Client: What chemical problem does this site on the Xanthomonadaceae GFA family protein pose for a nanobody?

Consultant: It mixes prolines and aromatic rings with charged groups and exposed backbone across loops and strands. A binder has to cover nonpolar surface without stranding polar atoms. All structures and outcomes here are computed predictions, untested by experiment.

Client: These are the sequences, each numbered sequentially rather than by an antibody scheme.

Target: MQANPTAATPLVATCHCGGTRIEVAVPPPELTACNCSFCSKRGGLWTYYPRDQVVVHATLHRASYSSDRMQHVHYHCARCGCSTHSDLLCSWTEDGPDFSQPRVCVNARLFDGLDLSALPVVELDGRNEW

Starting nanobody: QVQLQESGGGLVQAGGSLRLSCAASGSDFDKLLFGWYRQAPGKQRELVAVIYKEYTRLADSVKGRFTISRDNAKNTVYLQMDSLRPEDTAVYYCNADSLSVRYGSYWGQGTQVTVSS

Backbone model:
């Protein structure tokens, strides 16, 4: 169906049990696959948004993890185990982190109705660059 | 990378209209999330509208009065502001965001909109 909308329908991400629900205003242009130790073990495909473009509606079983000095907070559903989203204190530039631009990343595998195979995947070498 | 130039601001009486333009230079215009933000003196900057491809969203405070659009041939995003009120007085900023892990937002220098009663 060709949509001709003047208003977007939000894209919704949910964990498997439904205890986490996240809404983004626009579909992501790309997916990021990171090979760093943490991302490799979680297996997520990440999308990045400015904080004001993400609404987290439900977090019934949300648990968090942070192990770095930068105090990024990574969330998962403690009931079903899905990695859901992260609060990141910065964006990354050629010159390093930019703390004036915090981000929310969302695990795109959780988006209902998003065809992941239709999106380009950017490979991020987090093991060697980050 | 991306440079943004706003234009079209000015002084207008309440009930009037203005059209803001944001000309973008750089690559991948069609892949960027564009937004208009505004900041009144002493207040935090707030989101007014966003556009990404055919998707748009407006802040509740401006729905029905403002329209966001873009012209891909001119690499330009517009904010049509109708039925202006004194509370719309602010510096309006154009923003572009790649929605990418490596880069954040790019900001214009802003354009002043002043609505007199």
């Amino acid at each position: 169906m060709q949509a001709n909308p003047t208003a977007a329908t939000p894209l919704v991400a949910t964990c498997h049990c439904g205890g986490t629900r996240i809404e983004v205003a626009v579909p992501p242009p790309e997916l990021t696959a990171c090979n760093c130790s943490f991302c490799s073990k979680r297996g997520g495909l990440w999308t990045y948004y400015p904080r004001d473009q993400v609404v987290v509606h439900a977090t019934l079983h949300r648990a968090s993890y942070s192990s770095d000095r930068m105090q990024h907070v990574h969330y998962h559903c403690a009931r079903c185990g899905c990695s859901t989203h992260s609060d990141l204190l910065c964006s990354w530039t050629e010159d390093g982190p930019d703390f004036s631009q915090p981000r929310v990343c969302v695990n795109a595998r959780l988006f209902d109705g998003l065809d992941l195979s239709a999106l380009p995947v950017v490979e991020l070498d987090g093991r060697n660059e980050w | 990378q991306v440079q943004l130039q706003e234009s079209g601001g000015g002084l207008v009486q309440a009930g009037g209209s203005l059209r803001l333009s944001c000309a973008a230079s750089g690559s991948d215009f069609d892949k960027l999330l564009f937004g208009w933000y505004r900041q009144a003196p002493g207040k935090q900057r707030e989101l007014v509208a966003v556009i990404y491809k055919e998707y748009t969203r407006l802040a509740d405070s401006v729905k029905g009065r403002f329209t966001i659009s873009r012209d891909n041939a001119k690499n330009t995003v517009y904010l049509q502001m109708d039925s202006l009120r004194p509370e719309d007085t602010a510096v309006y900023y154009c923003n572009a965001d790649s929605l990418s892990v490596r880069y954040g937002s790019y900001w214009g220098q802003g354009t002043q909109v002043t609505v007199s009663s």

What does Leu33Asn/Arg57Asn do to the nanobody?

Consultant: It is predicted to strengthen binding greatly, and becomes the working design. In CDR1, Leu33 lay against target Val26 and Gln53, whereas Asn33 hydrogen bonds to Gln53. In CDR2, Arg57 only grazed the target, while Asn57 rests on target Ala25 and bonds to its backbone. Both amides find polar partners, though their separate contributions are unknown.

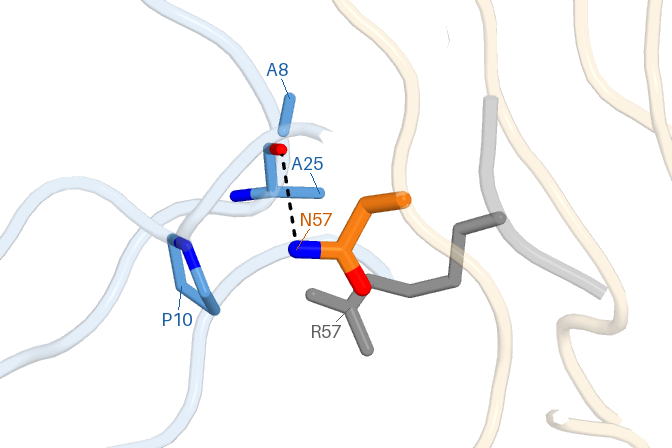
Arg57Asn near target Ala8, Pro10 and Ala25, with the old side chain gray, the new one orange and target residues blue. In every panel, a dashed line is a polar contact in that particular model; the discussion ignores those that don't recur across predictions.

Client: What about Asn33Leu/Leu99Tyr?

Consultant: This is expected to hurt badly. Asn33's bond to target Gln53 is given up, along with CDR3 Leu99's fit against target Pro29 and Tyr49. No reliable pose emerges, so I cannot describe new contacts or divide the blame.

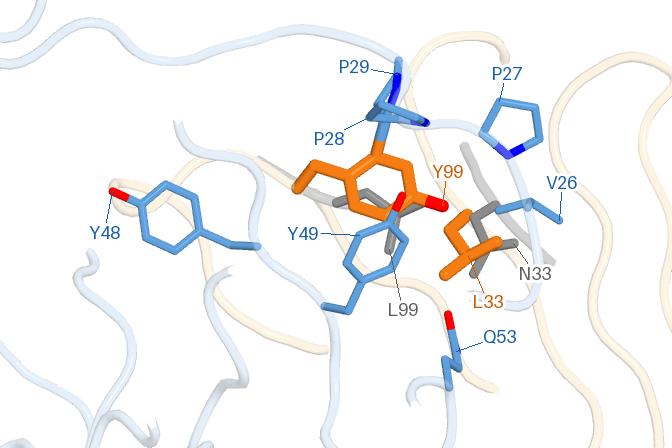
Leu99Tyr and Asn33Leu with target Val26, Pro29, Tyr49 and Gln53.

Client: And Glu54Ala/Tyr55His, in CDR2?

Consultant: The modelled interface deteriorates. Glu54 touched target Pro5, where alanine makes no lasting contact. His55 still meets target Pro27, as tyrosine did. Either the lost contact or the smaller, more polar ring could be responsible.

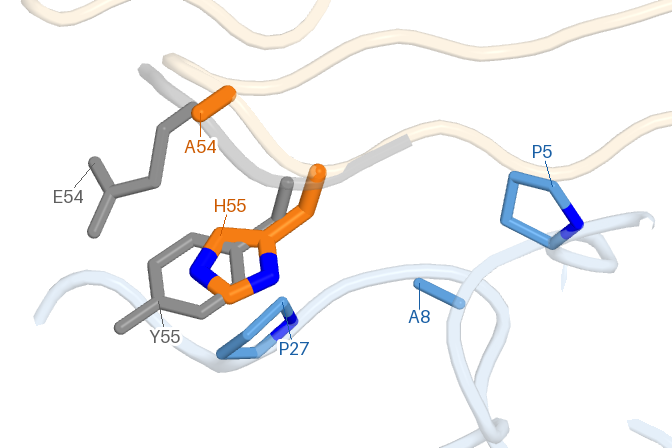
Tyr55His and Glu54Ala near target Pro5, Ala8 and Pro27.

Client: How does Asn33Leu/Tyr52Ala fare?

Consultant: It is predicted to be severely damaging. It removes the amide that bonds to target Gln53 and the CDR2 ring covering target Val26 and Pro29. The nanobody again cannot be placed with confidence, and both such cases share Asn33Leu.

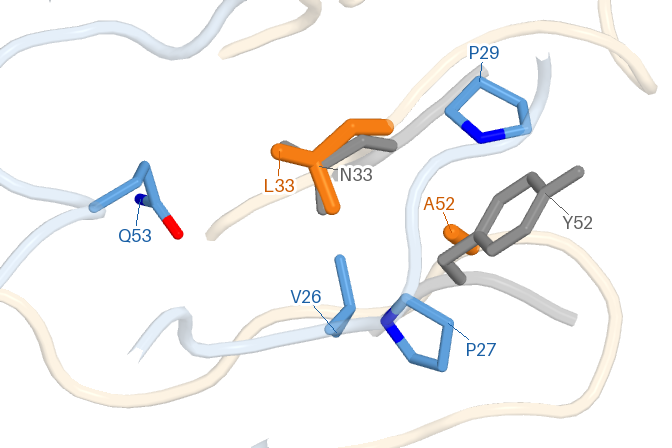
Asn33Leu and Tyr52Ala beside target Val26, Pro29 and Gln53.

Client: Suppose the mutations are Tyr52Gly/Asn57Arg?

Consultant: They are predicted to weaken binding. Arg57 now reaches further than asparagine, forming a salt bridge with target Glu23 and bonds to the Val24 and Ala25 backbone. But Gly52 leaves target Val26 and Pro29 without their ring, and binder Asn33 loses its bond to target Gln53. I infer that the added polar contacts cannot repay those losses.

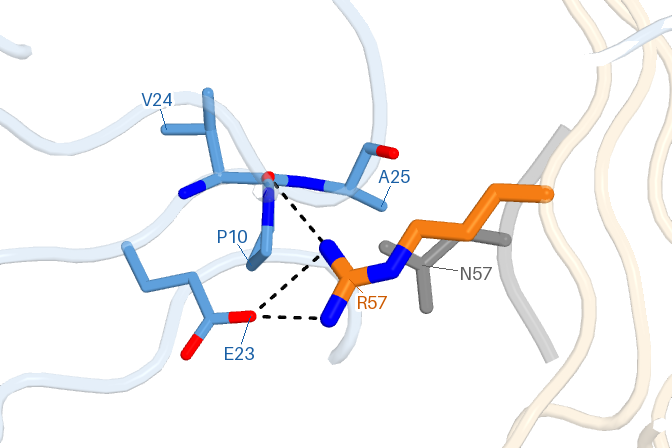
Asn57Arg with target Pro10, Glu23, Val24 and Ala25.

Client: What happens with Leu99Phe alone?

Consultant: It is expected to hurt. Phenylalanine keeps leucine's contacts with target Pro29 and Tyr49 and adds Val26 and Pro28. However, binder Ser100 loses its bond to target Glu30, and binder Val101 leaves target Thr32. The larger ring may push CDR3 out of its preferred position.

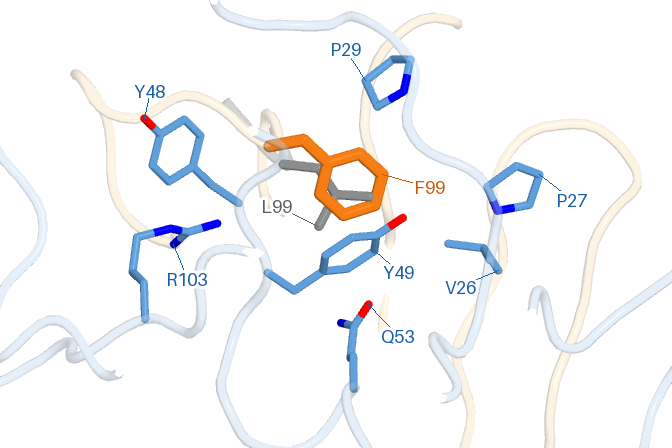
Leu99Phe among target Val26, Pro29, Tyr48 and Tyr49.

Client: And Val101Tyr/Tyr103Gln, in CDR3?

Consultant: The pair is predicted to be tolerated, without a gain, so the working design stands. Val101 touched target Thr32 and Tyr48, while Tyr101 spans Tyr48, Trp92 and Leu124. Binder Gln103 bonds through backbone to target Arg103 but gives up tyrosine's broad contact, including bonds to target Trp92 and Gln101. A gain and a loss may cancel.

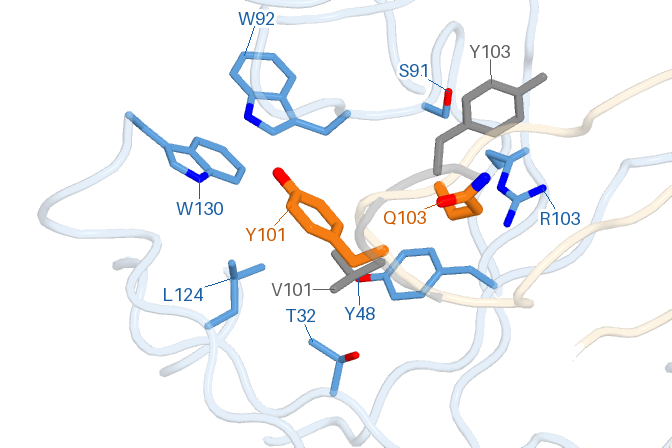
Val101Tyr and Tyr103Gln near target Tyr48, Trp92, Arg103 and Leu124.

Client: What do you expect from Asn33Lys/Val101His?

Consultant: The modelled interface deteriorates sharply. Lys33 preserves the bond to target Gln53, and His101 trades valine's contact with target Thr32 for Trp92, Leu124 and Trp130, keeping Tyr48. These contacts don't explain the drop. Burying a charge, or a polar ring among nonpolar groups, might be costly.

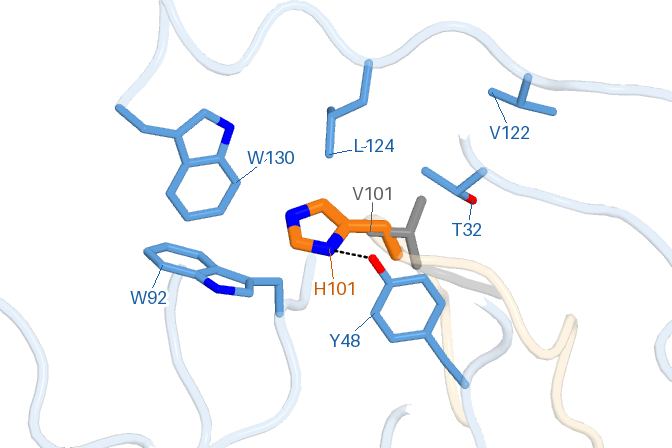
Val101His with target Tyr48, Trp92, Leu124 and Trp130.

Client: How about Ser105Gln?

Consultant: It is predicted to be tolerated, with no real change. Ser105 in CDR3 had no stable contact, and glutamine gains a backbone hydrogen bond with target Gln101. Meanwhile binder Arg102 loses its salt bridge to target Glu129. Serine stays.

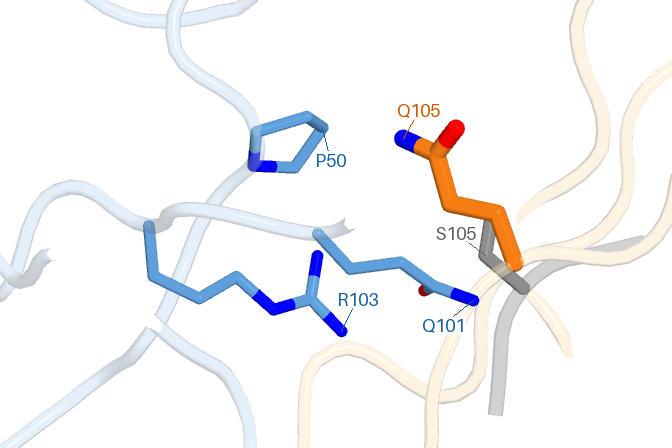
Ser105Gln near target Pro50, Gln101 and Arg103.

Client: What is the effect of Asn33Asp/Thr56Asp?

Consultant: A large weakening of binding is predicted. Asp33 still bonds to target Gln53, but CDR2 Asp56 loses threonine's bond to the target Thr6 backbone. Binder contacts with target Glu30 and Glu129 also disappear. Extra negative charge may suit this acid-bearing surface poorly, and aspartate cannot donate a hydrogen bond as threonine can.

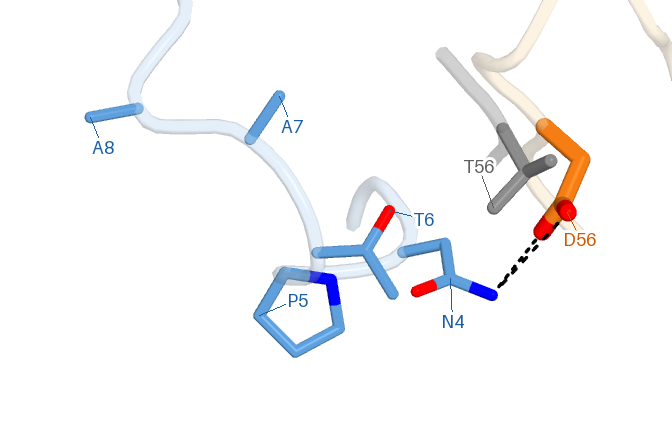
Thr56Asp beside target Pro5, Thr6, Ala7 and Ala8.

Client: And Asn33Gln?

Consultant: This is expected to help, and it joins the working design. Glutamine keeps the bond to target Gln53, and framework Tyr37 regains a bond to target Asp52 that the starting nanobody had, although binder Asp97 slips off target Pro50. The extra methylene may give better spacing while keeping a neutral amide.

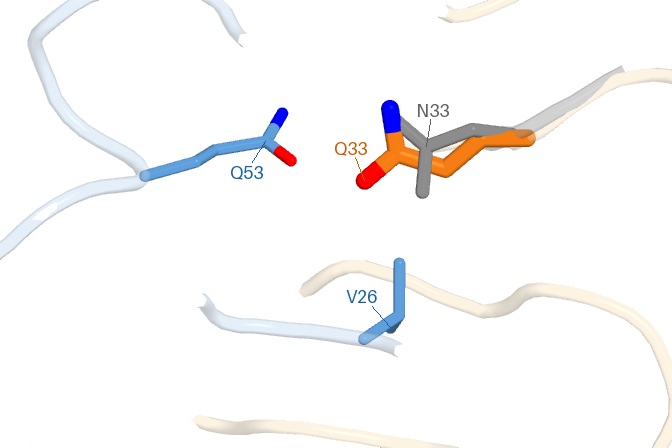
Asn33Gln with target Val26 and Gln53.

Client: What does Ser105Gln do on this background?

Consultant: Again the modelled interface neither improves nor deteriorates. Serine only brushed target Gln101 and Arg103, glutamine only brushes Gln101, and binder Tyr37 loses a bond to target Gln53. The position looks peripheral, and serine is kept.

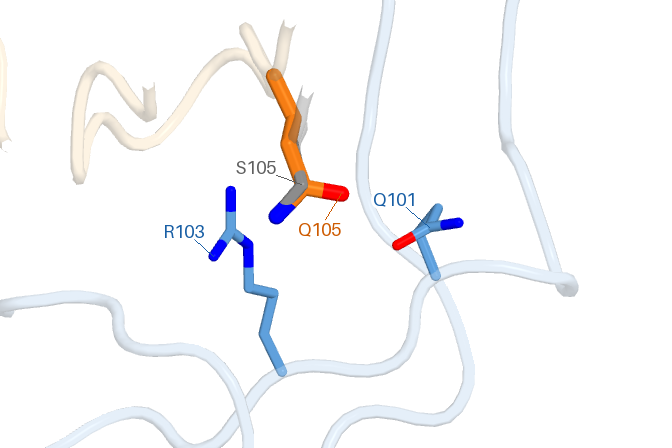
Ser105Gln near target Gln101 and Arg103.

Client: And Ser98Arg, in CDR3?

Consultant: It is predicted to be tolerated but brings no benefit, so it is not carried forward. Both residues scarcely reach target Pro29, and the new charge finds no partner on the target.

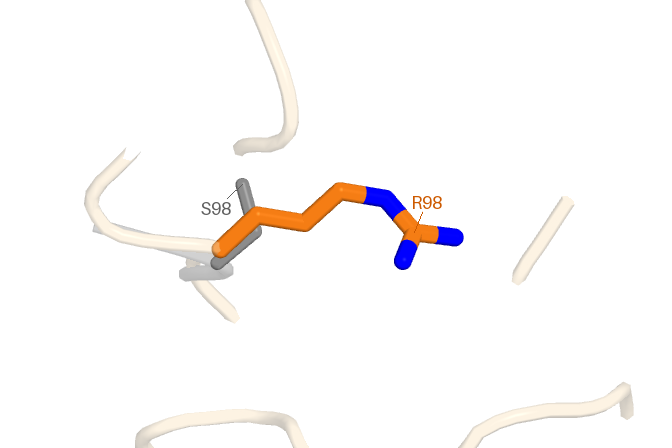
Ser98Arg, with no target residue close enough to be drawn.

Client: What follows from Leu99Gly?

Consultant: It is expected to hurt a great deal. Leucine's packing against target Pro29 and Tyr49 gives way to glancing contacts. Binder Leu47 and Val50 pick up contacts, but bonds to target Asp52 and Glu30 vanish. Glycine probably leaves a hollow and loosens the loop.

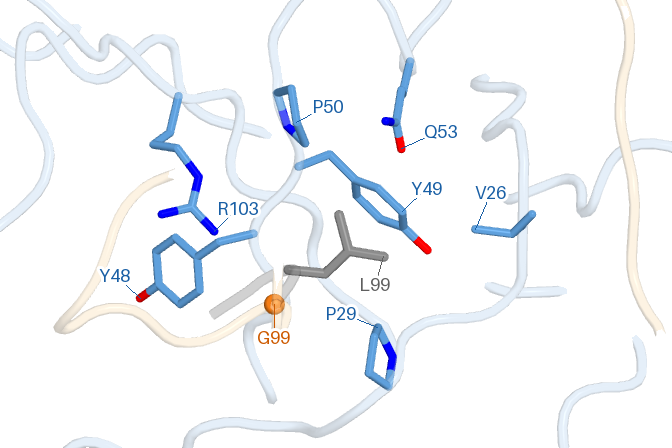
Leu99Gly amid target Val26, Pro29, Tyr48 and Tyr49.

Client: How does Arg102Ile/Ser105Asp compare?

Consultant: It is predicted to be damaging. In CDR3, Ile102 swaps the salt bridge with target Glu129 for packing against Thr93, while Asp105 stays as marginal as serine. Binder Tyr37 also loses its hold on target Asp52. The shift toward negative charge may matter, but neither mutation is isolated.

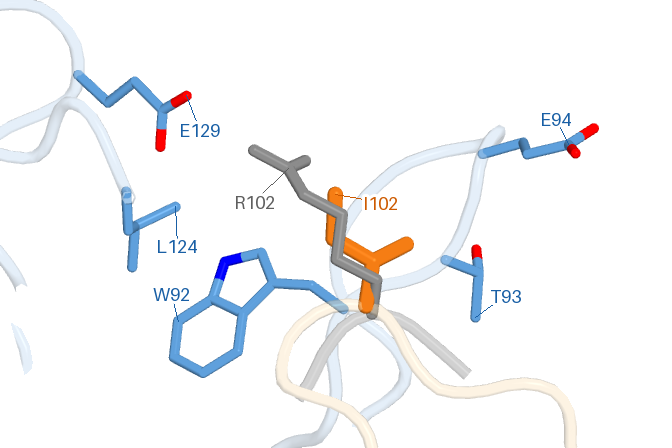
Arg102Ile near target Trp92, Thr93 and Glu129.

Client: And Leu99Ser?

Consultant: Binding is predicted to weaken greatly. Serine still touches target Pro29 and bonds to the Tyr48 backbone, but loses leucine's contact with Tyr49. Binder Tyr37's bond to target Asp52 goes too. A hydrogen bond apparently cannot replace well-fitted nonpolar bulk here.

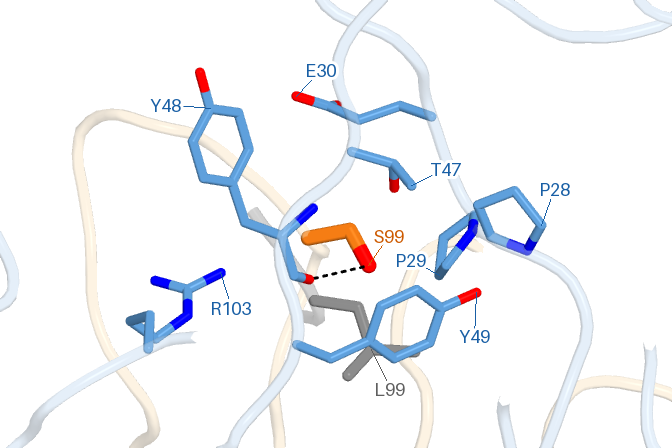
Leu99Ser with target Pro29, Tyr48 and Tyr49.

Client: What about Tyr55Phe/Arg102Gln?

Consultant: The pair is predicted to be tolerated, about level with the working design, which stays. Phe55 remains on target Pro27 and exchanges Thr6 for Thr9. Gln102 lies against target Thr93 instead of pairing with Glu129. This suggests that neither the tyrosine hydroxyl nor that salt bridge is essential.

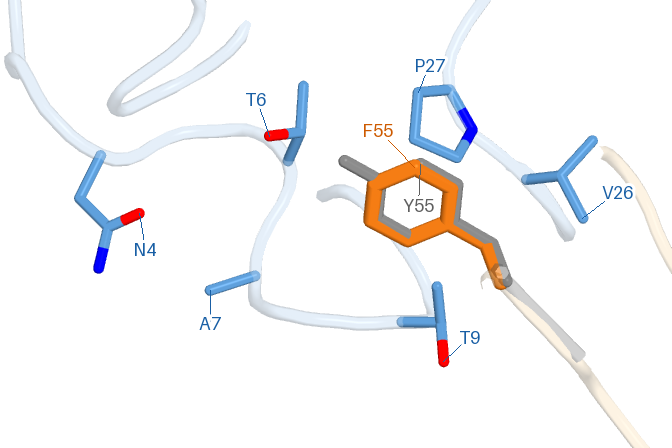
Tyr55Phe near target Thr6, Thr9 and Pro27.

Client: And Asn95Gln/Val101Tyr?

Consultant: The modelled interface improves, and both mutations are kept. Val101 touched just target Tyr48, whereas Tyr101 also covers Trp92 and Leu124 and hydrogen bonds to Trp92. Gln95, at the base of CDR3, grazes target Pro50 and Gln53, where asparagine had no consistent contact. Binder Val50 and Asp97 gain packing, though Ser100 loses its bond to target Glu30. A large ring plausibly suits that aromatic patch, but Gln95 may share the credit.

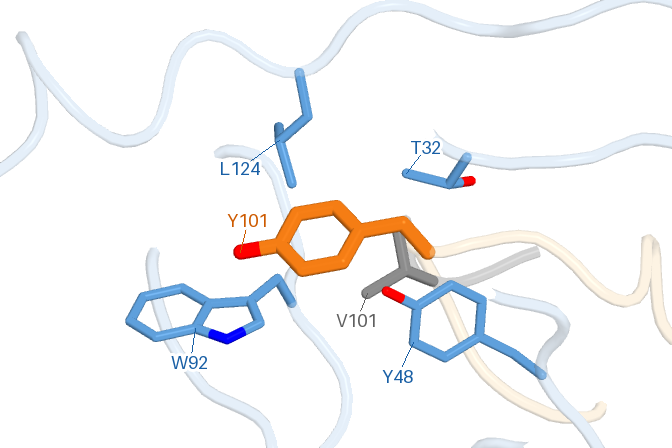
Val101Tyr with target Thr32, Tyr48, Trp92 and Leu124.

Client: Which design comes out best overall?

Consultant: That one, carrying Leu33Gln/Arg57Asn/Asn95Gln/Val101Tyr relative to the start. It is predicted to bind far more strongly than the starting nanobody, and its interface is modelled with confidence.

Final sequence: QVQLQESGGGLVQAGGSLRLSCAASGSDFDKLQFGWYRQAPGKQRELVAVIYKEYTNLADSVKGRFTISRDNAKNTVYLQMDSLRPEDTAVYYCQADSLSYRYGSYWGQGTQVTVSS

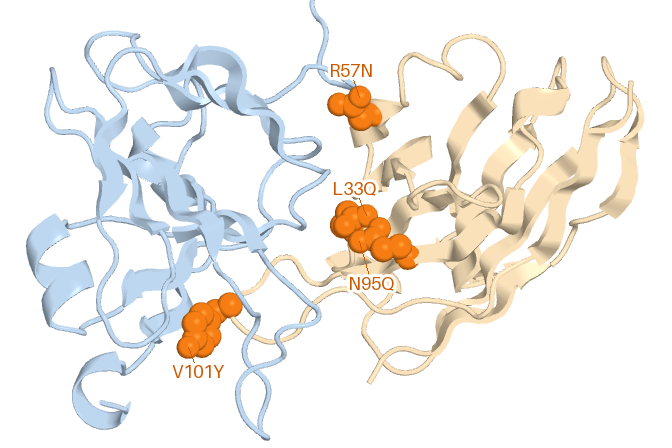
The whole final complex, with the target pale blue, the binder pale orange and side chains that differ from the start as orange spheres.

Client: So what does this target want from a binder?

Consultant: The predictions favor a fitted nonpolar core with neutral hydrogen bonding around it. The clearest preference is leucine at binder position 99, against target Pro29 and Tyr49. Glutamine outdoes asparagine at 33, facing target Gln53, with binder Tyr37 bonding to target Asp52 nearby.

From combined mutations, and so less certainly, they favor binder Tyr52 over target Val26 and Pro29, tyrosine or phenylalanine at 55 on target Pro27, and Asn57 at the target Ala25 backbone. In CDR3 they favor Tyr101, alongside Gln95, to cover target Tyr48, Trp92 and Leu124, and Tyr103 along target Trp92 and Thr93. Binder Asp97 pairs with target Arg103, though it is never varied. Binder positions 98, 102 and 105 allow some substitution.

The predictions argue against shrinking or enlarging Leu99 and, more tentatively, against stripping the ring from 52, putting leucine or a charge at 33, or adding aspartates. Extra contacts alone are a poor guide, since several designs gain them and are still predicted to bind more weakly.